# Reading an antibody interface with LSm6

The target is the U6 snRNA-associated Sm-like protein LSm6 from Colletotrichum, and the binder is an antibody Fv.

Target sequence: MENGNISQGEGKDPSSFLSDIIGNPVTVKLNSGVVYKGELQSVDGYMNIALEKTEEYVNGVKRRAYGDAFVRGNNVMYISADS

Starting Fv: VH: DVQLQESGPSLVKPSQTLSLTCSVTGDSVTNQDWSWIRKFPGNRLEYMGYVLFDGSTEYNPSLKSRISITRDTSKNQYYLDLNSVTTEDTATYYCANSSLNYWGQGTLVTVSA VL: DIVLTQSPATLSVTPGNSVSLSCRASQSVIMALHWYQQKSHESPRLLIKFASSLYSGIPSRFSGSGSGTDFTLSINSVETEDFGMYFCQQKLEEITTFGGGTKLEIK

Folding the sequences together gives this model.
Amino acid sequence: MENGNISQGEGKDPSSFLSDIIGNPVTVKLNSGVVYKGELQSVDGYMNIALEKTEEYVNGVKRRAYGDAFVRGNNVMYISADS
Amino acid sequence: DVQLQESGPSLVKPSQTLSLTCSVTGDSVTNQDWSWIRKFPGNRLEYMGYVLFDGSTEYNPSLKSRISITRDTSKNQYYLDLNSVTTEDTATYYCANSSLNYWGQGTLVTVSA
Amino acid sequence: DIVLTQSPATLSVTPGNSVSLSCRASQSVIMALHWYQQKSHESPRLLIKFASSLYSGIPSRFSGSGSGTDFTLSINSVETEDFGMYFCQQKLEEITTFGGGTKLEIK
Repeated sequence: MENGNISQGEGKDPSSFLSDIIGNPVTVKLNSGVVYKGELQSVDGYMNIALEKTEEYVNGVKRRAYGDAFVRGNNVMYISADS
Repeated sequence: DVQLQESGPSLVKPSQTLSLTCSVTGDSVTNQDWSWIRKFPGNRLEYMGYVLFDGSTEYNPSLKSRISITRDTSKNQYYLDLNSVTTEDTATYYCANSSLNYWGQGTLVTVSA
Repeated sequence: DIVLTQSPATLSVTPGNSVSLSCRASQSVIMALHWYQQKSHESPRLLIKFASSLYSGIPSRFSGSGSGTDFTLSINSVETEDFGMYFCQQKLEEITTFGGGTKLEIK
């Protein structure tokens, strides 16, 4: 069961989009409104997300930088590539 | 690169407080979450707790009544205090960032009557 | 608490042979499982993040696999520098736990 939205992928299915962005910078918005920006290490079909080099933003303002983050899929609003 | 170094006594008597310092270089102590871990004789690792970037803390429930982790942002250091130690607290103590990809060298603390 | 059980406790191997080390979790940790090496008189060294992602600077003879409750660290063609302790760690919960370790020693 997917708990998030994919904001990119014109002409692509969701699983191909997710595979293509592994290793790339992404933005993950949580249902709480918190935003993480980091490099996507892994993601599964339930939107469980592993990030590295992660920065946390609240209302567009960087609150802190931290390293590896694991985000449970039920907390994810969306993930998007930062291309 | 981030570097961490533990300092403090190597011998502590039972019932006393074990106090250790971690000195952080290469990053501000306010930029990450920082942890204490210990390794017992026999190679068992125990995660003791961490201090968040904002100074709030989270502790292993097994230690919650005895542990305190604090920091001094002006010295770029964070600290472990473990109260009322017994010989069972004999271990090598490590400081580390919360991602556990930067570790100090470890310091052996012996608790002996 | 999530308990991680590592097996075997000790594994004796001749350099050049391949080995696999097991870590089993008492409940699913999804992919939030990491592997560390600790040699004598050294601090732990991160090897594998998130079950299978090789950490920067770690030789490619190390690999990780598994998800849920069953995880494996594999070392293809063990070298003499690989002997030491290996620990798994779950980071699904705020207070992380470690497995009991596997000692890799020369046969």

The site is mostly strands, mixing charged residues such as Glu52 and Arg64 with the aromatic Phe70. Every structure and binding outcome here is computed, with no measurement behind it.

Numbering runs sequentially along each chain, not by an antibody scheme. Binder residues are marked heavy-chain or light-chain; all others belong to the target. Each mutant is compared with the baseline, the best design so far.

## 1. Heavy-chain 33, 52 and 99

Three heavy-chain swaps come together: aspartate 33 to serine, leucine 52 to isoleucine and serine 99 to threonine. The old residues respectively salt-bridge Arg64, graze it and hydrogen-bond to Asp68's backbone. What is the predicted net effect on binding?

Result: a net loss. The mutant cannot be placed reliably. Removing the salt bridge may contribute.

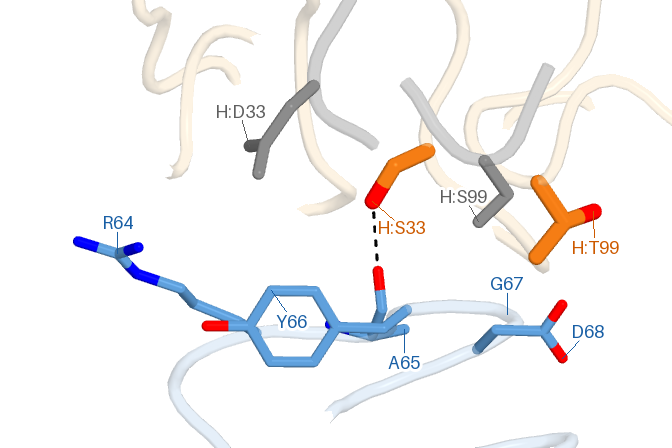
Heavy-chain serine 99 to threonine and aspartate 33 to serine near Arg64 and Asp68, with old side chains gray, new ones orange and target residues blue. In every panel, a dashed line is a polar contact in that particular model; the text follows the consensus of the predictions, so the two can differ.

## 2. Heavy-chain 31, light-chain 30 and 49

Heavy-chain asparagine 31 to tyrosine alters a faint contact with Ala65. Light-chain isoleucine 30 to valine trims a residue against Asn48 and Phe70, while light-chain lysine 49 to alanine replaces the salt-bridge partner of Glu52 and Asp68. Is this mutant predicted to retain less affinity?

Result: yes, less. Its placement is uncertain, with the missing positive charge one plausible cause.

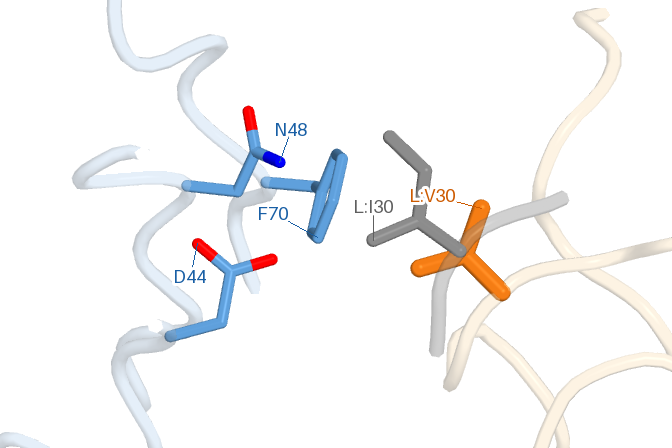
Light-chain isoleucine 30 to valine beside Asn48 and Phe70.

## 3. Heavy-chain 31 and 33, light-chain 30

Heavy-chain asparagine 31 to aspartate, heavy-chain aspartate 33 to asparagine and light-chain isoleucine 30 to alanine revisit the contacts with Ala65, Arg64 and the Asn48–Phe70 patch. Does modelled complementarity improve?

Result: no, predicted binding worsens. No dependable arrangement emerges; lost charge pairing or reduced packing could be responsible.

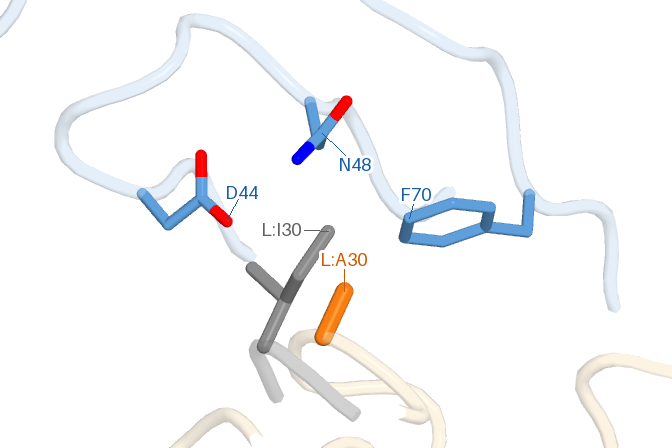
Light-chain isoleucine 30 to alanine beside Asn48 and Phe70.

## 4. Light-chain 30

The only swap is light-chain isoleucine 30 to aspartate, in CDR-L1 against Asn48 and Phe70. Is the Fv expected to bind better?

Result: no, worse. The complex is again uncertain. A carboxylate probably makes a poor neighbour for the phenyl ring.

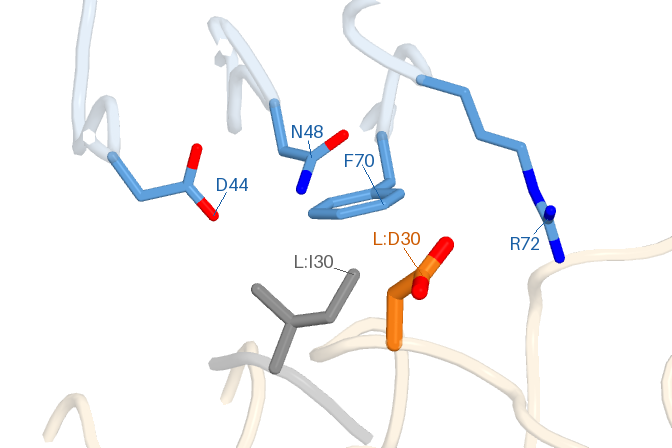
Light-chain isoleucine 30 to aspartate near Asp44, Asn48 and Phe70.

## 5. Heavy-chain 53

Heavy-chain phenylalanine 53 to valine shrinks a CDR-H2 residue resting on Arg64. Does that help predicted binding, hurt it or neither?

Result: it helps, and becomes the baseline. Valine meets Lys62, Arg64 and Ala65. Heavy-chain Asp33 gives up its salt bridge but gains a hydrogen bond to Ala65's backbone. The smaller residue may let the loop settle closer to this strand.

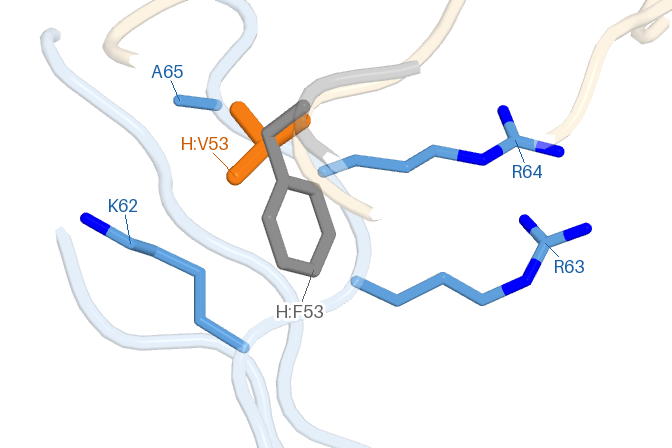
Heavy-chain phenylalanine 53 to valine beside Lys62 through Ala65, with the old binder laid onto the new pose.

## 6. Heavy-chain 52, light-chain 30

Heavy-chain leucine 52 to phenylalanine changes a contact with Arg63 and Arg64, and light-chain isoleucine 30 to tyrosine enlarges the one with Asn48 and Phe70. What is the net effect on computed binding?

Result: a net gain, and both swaps stay. Phenylalanine keeps only Arg64, while tyrosine retains both partners and reaches Arg72 with a hydrogen bond. Rings lie well against arginine, so either could contribute.

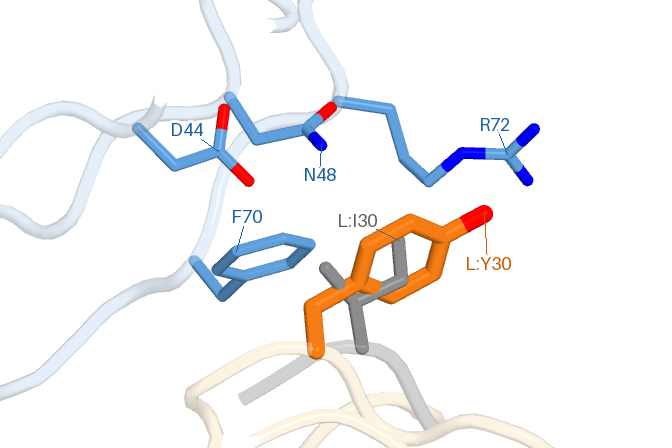
Light-chain isoleucine 30 to tyrosine beside Asn48, Phe70 and Arg72.

## 7. Heavy-chain 54 and 56, light-chain 52

Heavy-chain aspartate 54 to asparagine alters a residue paired backbone to backbone with Arg63. Heavy-chain serine 56 to aspartate replaces one that brushes Arg64, and light-chain serine 52 to asparagine one with no steady partner. Does expected affinity fall?

Result: no, it rises, and all three carry forward. The backbone pairing survives, heavy-chain Asp56 salt-bridges Arg63, and heavy-chain Asp33 regains its bridge to Arg64. Better-placed negative charge is a likely explanation.

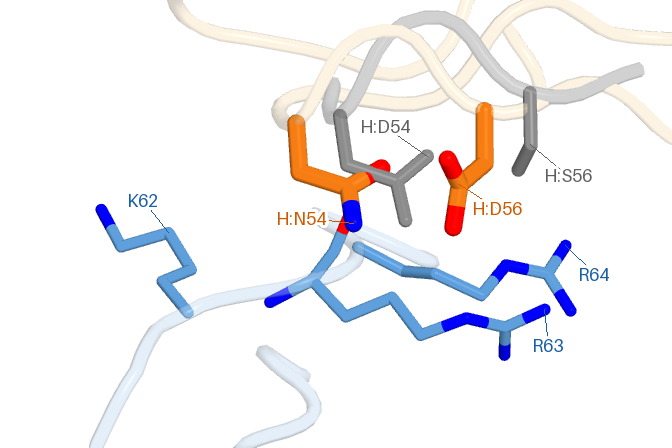
Heavy-chain aspartate 54 to asparagine and serine 56 to aspartate near Arg63 and Arg64.

## 8. Heavy-chain 33 and 99, light-chain 50

Heavy-chain aspartate 33 to methionine and serine 99 to asparagine replace partners of Arg64, Ala65 and Asp68. Light-chain phenylalanine 50 to histidine changes the ring covering Gln41, Ala50, Asp68 and Ala69. Does the modelled fit improve?

Result: no, predicted binding worsens greatly. The mutant finds no convincing position, perhaps because both chains lose an anchor.

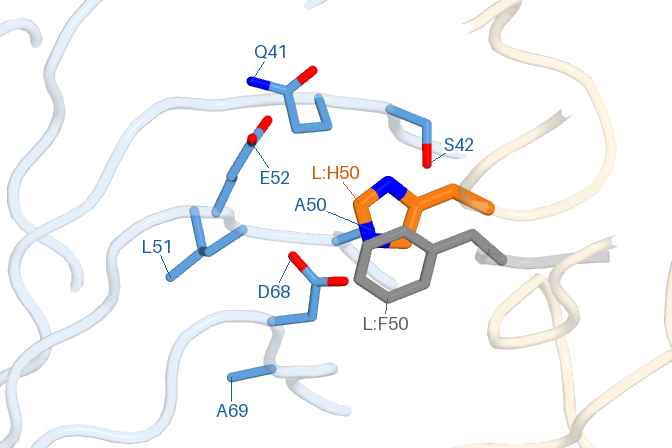
Light-chain phenylalanine 50 to histidine near Gln41, Ala50 and Asp68.

## 9. Heavy-chain 33, light-chain 30 and 92

Heavy-chain aspartate 33 to serine again alters the partner of Arg64 and Ala65. Light-chain tyrosine 30 to threonine and leucine 92 to tyrosine change two residues touching Phe70 and Arg72. Is binding predicted to be better?

Result: no, far worse. Serine bonds to Ala65's backbone but loses Arg64, threonine loses Arg72, and the new tyrosine keeps leucine's partners. The two lost arginine contacts probably matter.

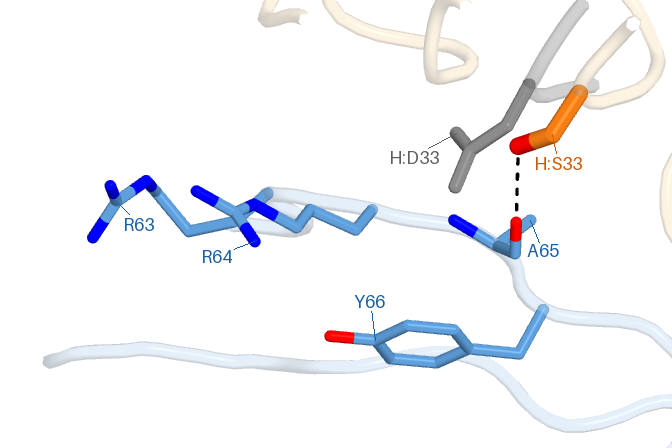
Heavy-chain aspartate 33 to serine beside Arg64 and Ala65.

## 10. Heavy-chain 33 and 99

Heavy-chain aspartate 33 to glycine removes the side chain engaging Arg64 and Ala65, while heavy-chain serine 99 to asparagine lengthens one bonded to Asp68's backbone. Helpful, harmful or neutral in the prediction?

Result: harmful. Asparagine adds contact with Gly67 and another hydrogen bond to Asp68, but glycine holds nothing steadily. The additions apparently cannot repay that loss.

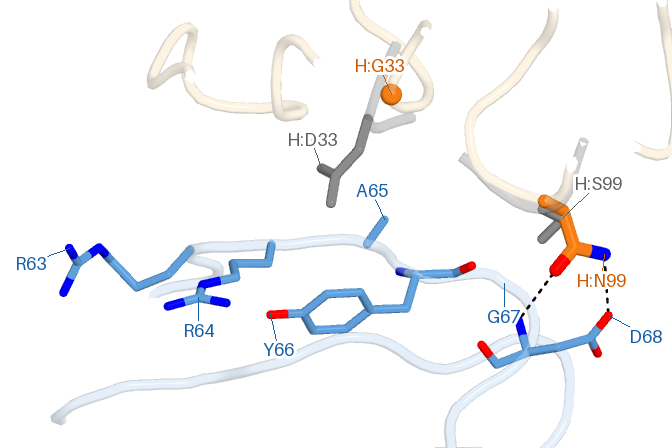
Heavy-chain serine 99 to asparagine and aspartate 33 to glycine along Arg63 through Asp68.

## 11. Heavy-chain 34 and 98, light-chain 31

Heavy-chain tryptophan 34 to arginine changes a residue without steady target contact. Heavy-chain serine 98 to alanine and light-chain methionine 31 to threonine alter glancing contacts, the first with Ala65 and Tyr66, the second with Phe70. What is the predicted net effect?

Result: a net gain, giving a new baseline. Alanine sits against Tyr66, where a methyl group may suit the ring. The other two gain no contacts, and light-chain Tyr30 loses its hydrogen bond, so the explanation is incomplete.

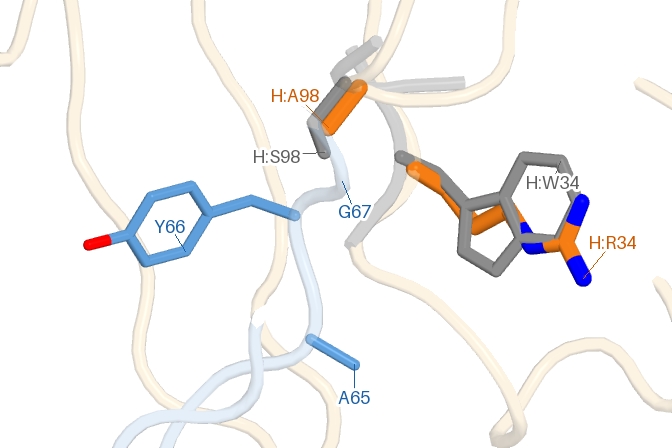
Heavy-chain serine 98 to alanine and tryptophan 34 to arginine, with Ala65 and Tyr66.

## 12. Heavy-chain 32, 57 and 100

The heavy-chain swaps are glutamine 32 to isoleucine, threonine 57 to alanine and leucine 100 to phenylalanine. Only the glutamine touches the target, faintly, at Ala65. Does this mutant retain less predicted affinity?

Result: no, it holds more, and all three are kept. Isoleucine nestles against Ala65, a plausible nonpolar match, though the other two, still out of contact, could act indirectly.

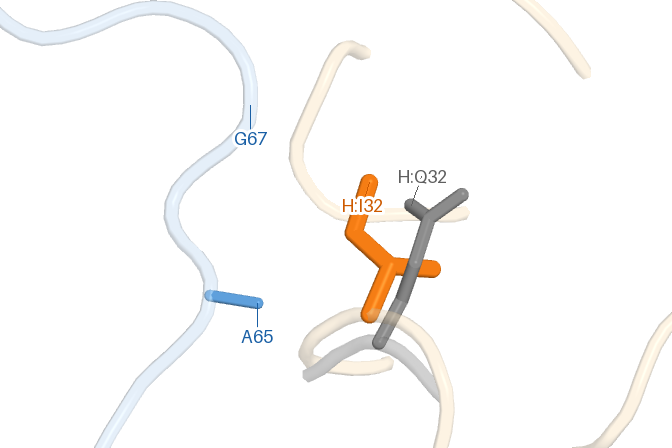
Heavy-chain glutamine 32 to isoleucine beside Ala65.

## 13. Light-chain 30 and 50

Light-chain tyrosine 30 to arginine replaces the ring against Asn48, Phe70 and Arg72. Light-chain phenylalanine 50 to histidine alters the one spanning Gln41, Ala50, Leu51, Asp68 and Ala69. Does computed complementarity improve?

Result: no, predicted binding is much worse. Arginine brings like charge near Arg72, and histidine hydrogen-bonds to Asp68 but leaves Leu51 and Ala69. Repulsion and poorer nonpolar packing may both count.

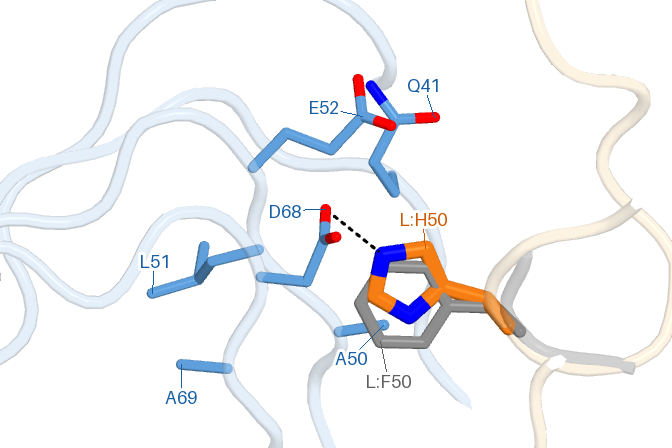
Light-chain phenylalanine 50 to histidine near Leu51, Asp68 and Ala69.

## 14. Light-chain 30 and 50 again

The same rings, over the Phe70 and Ala50 patches, now undergo light-chain tyrosine 30 to phenylalanine and phenylalanine 50 to proline. Is the Fv expected to bind better?

Result: no, worse. Phenylalanine loses Asn48, and proline keeps only Gln41. Uncovering the Ala50 patch seems the likelier cause.

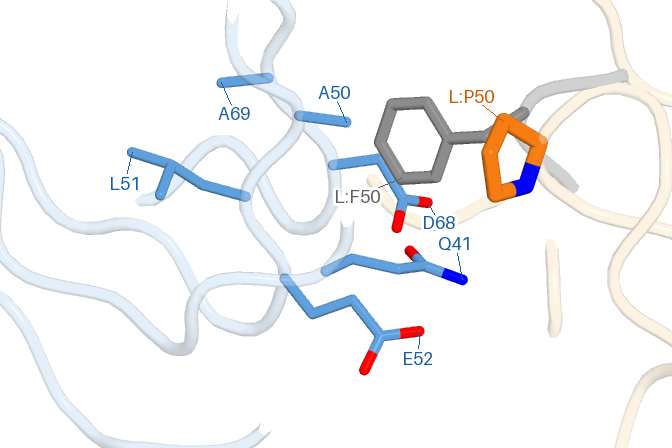
Light-chain phenylalanine 50 to proline near Gln41 and Ala50.

## 15. Heavy-chain 32 and 58, light-chain 49

Heavy-chain isoleucine 32 to tyrosine enlarges the contact with Ala65, and heavy-chain glutamate 58 to aspartate shortens a residue skimming Arg64. Light-chain lysine 49 to tyrosine replaces the framework residue bridging Glu52 and Asp68. Does this help or hurt predicted binding, or neither?

Result: it hurts. Heavy-chain Tyr32 keeps Ala65, while heavy-chain Asp58 has no steady partner. Light-chain Tyr49 hydrogen-bonds to Glu52, probably a poor exchange for two salt bridges.

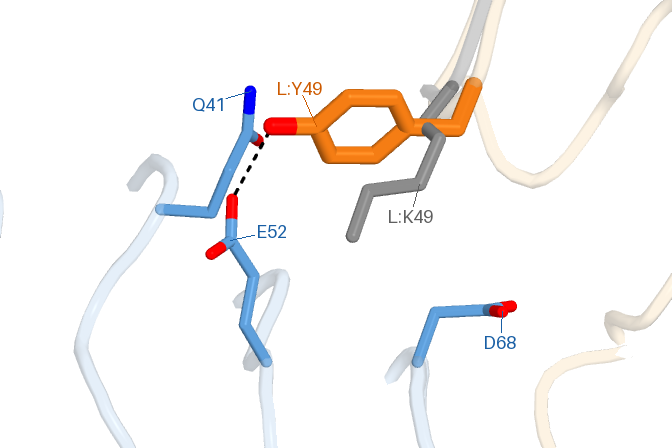
Light-chain lysine 49 to tyrosine near Glu52 and Asp68.

## What LSm6 wants from a binder

Mutant 12 is the best overall, with a confidently modelled interface and far better predicted binding than the start.

Final Fv: VH: DVQLQESGPSLVKPSQTLSLTCSVTGDSVTNIDRSWIRKFPGNRLEYMGYVFVNGDAEYNPSLKSRISITRDTSKNQYYLDLNSVTTEDTATYYCANASFNYWGQGTLVTVSA VL: DIVLTQSPATLSVTPGNSVSLSCRASQSVYTALHWYQQKSHESPRLLIKFANSLYSGIPSRFSGSGSGTDFTLSINSVETEDFGMYFCQQKLEEITTFGGGTKLEIK

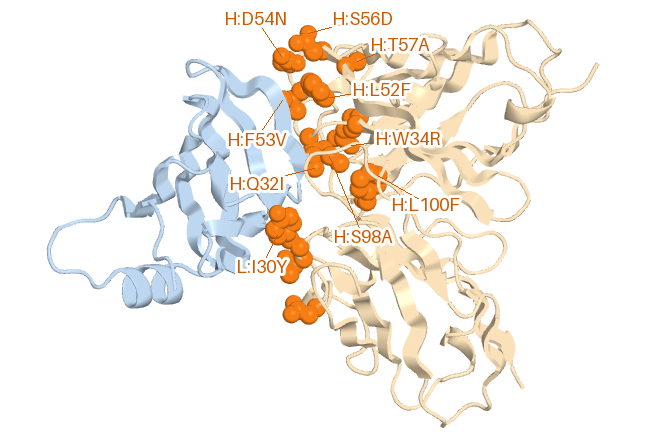
The final complex, target pale blue and binder pale orange, with side chains that differ from the start as orange spheres.

Along Lys62 through Tyr66, the predictions favor heavy-chain Asp33 for its salt bridge and backbone bonds, and a compact heavy-chain Val53. Heavy-chain Ile32, Phe52 and Ala98 supply nonpolar packing, and heavy-chain Asn54 pairs with Arg63's backbone.

They also favor positive light-chain Lys49 facing Glu52 and Asp68, light-chain Lys91 bonding to the backbone of Tyr66 and Asp68, and a nonpolar ring, light-chain Phe50, over Ala50. Light-chain Tyr30, Ala32 and Leu92 gather around Phe70.

They disfavor either charge at light-chain 30 and the replacements tried for heavy-chain Asp33, light-chain Lys49 and light-chain Phe50. Only valine at heavy-chain 53 and aspartate at light-chain 30 are tested alone, so the other preferences are inferred from contacts and combined swaps.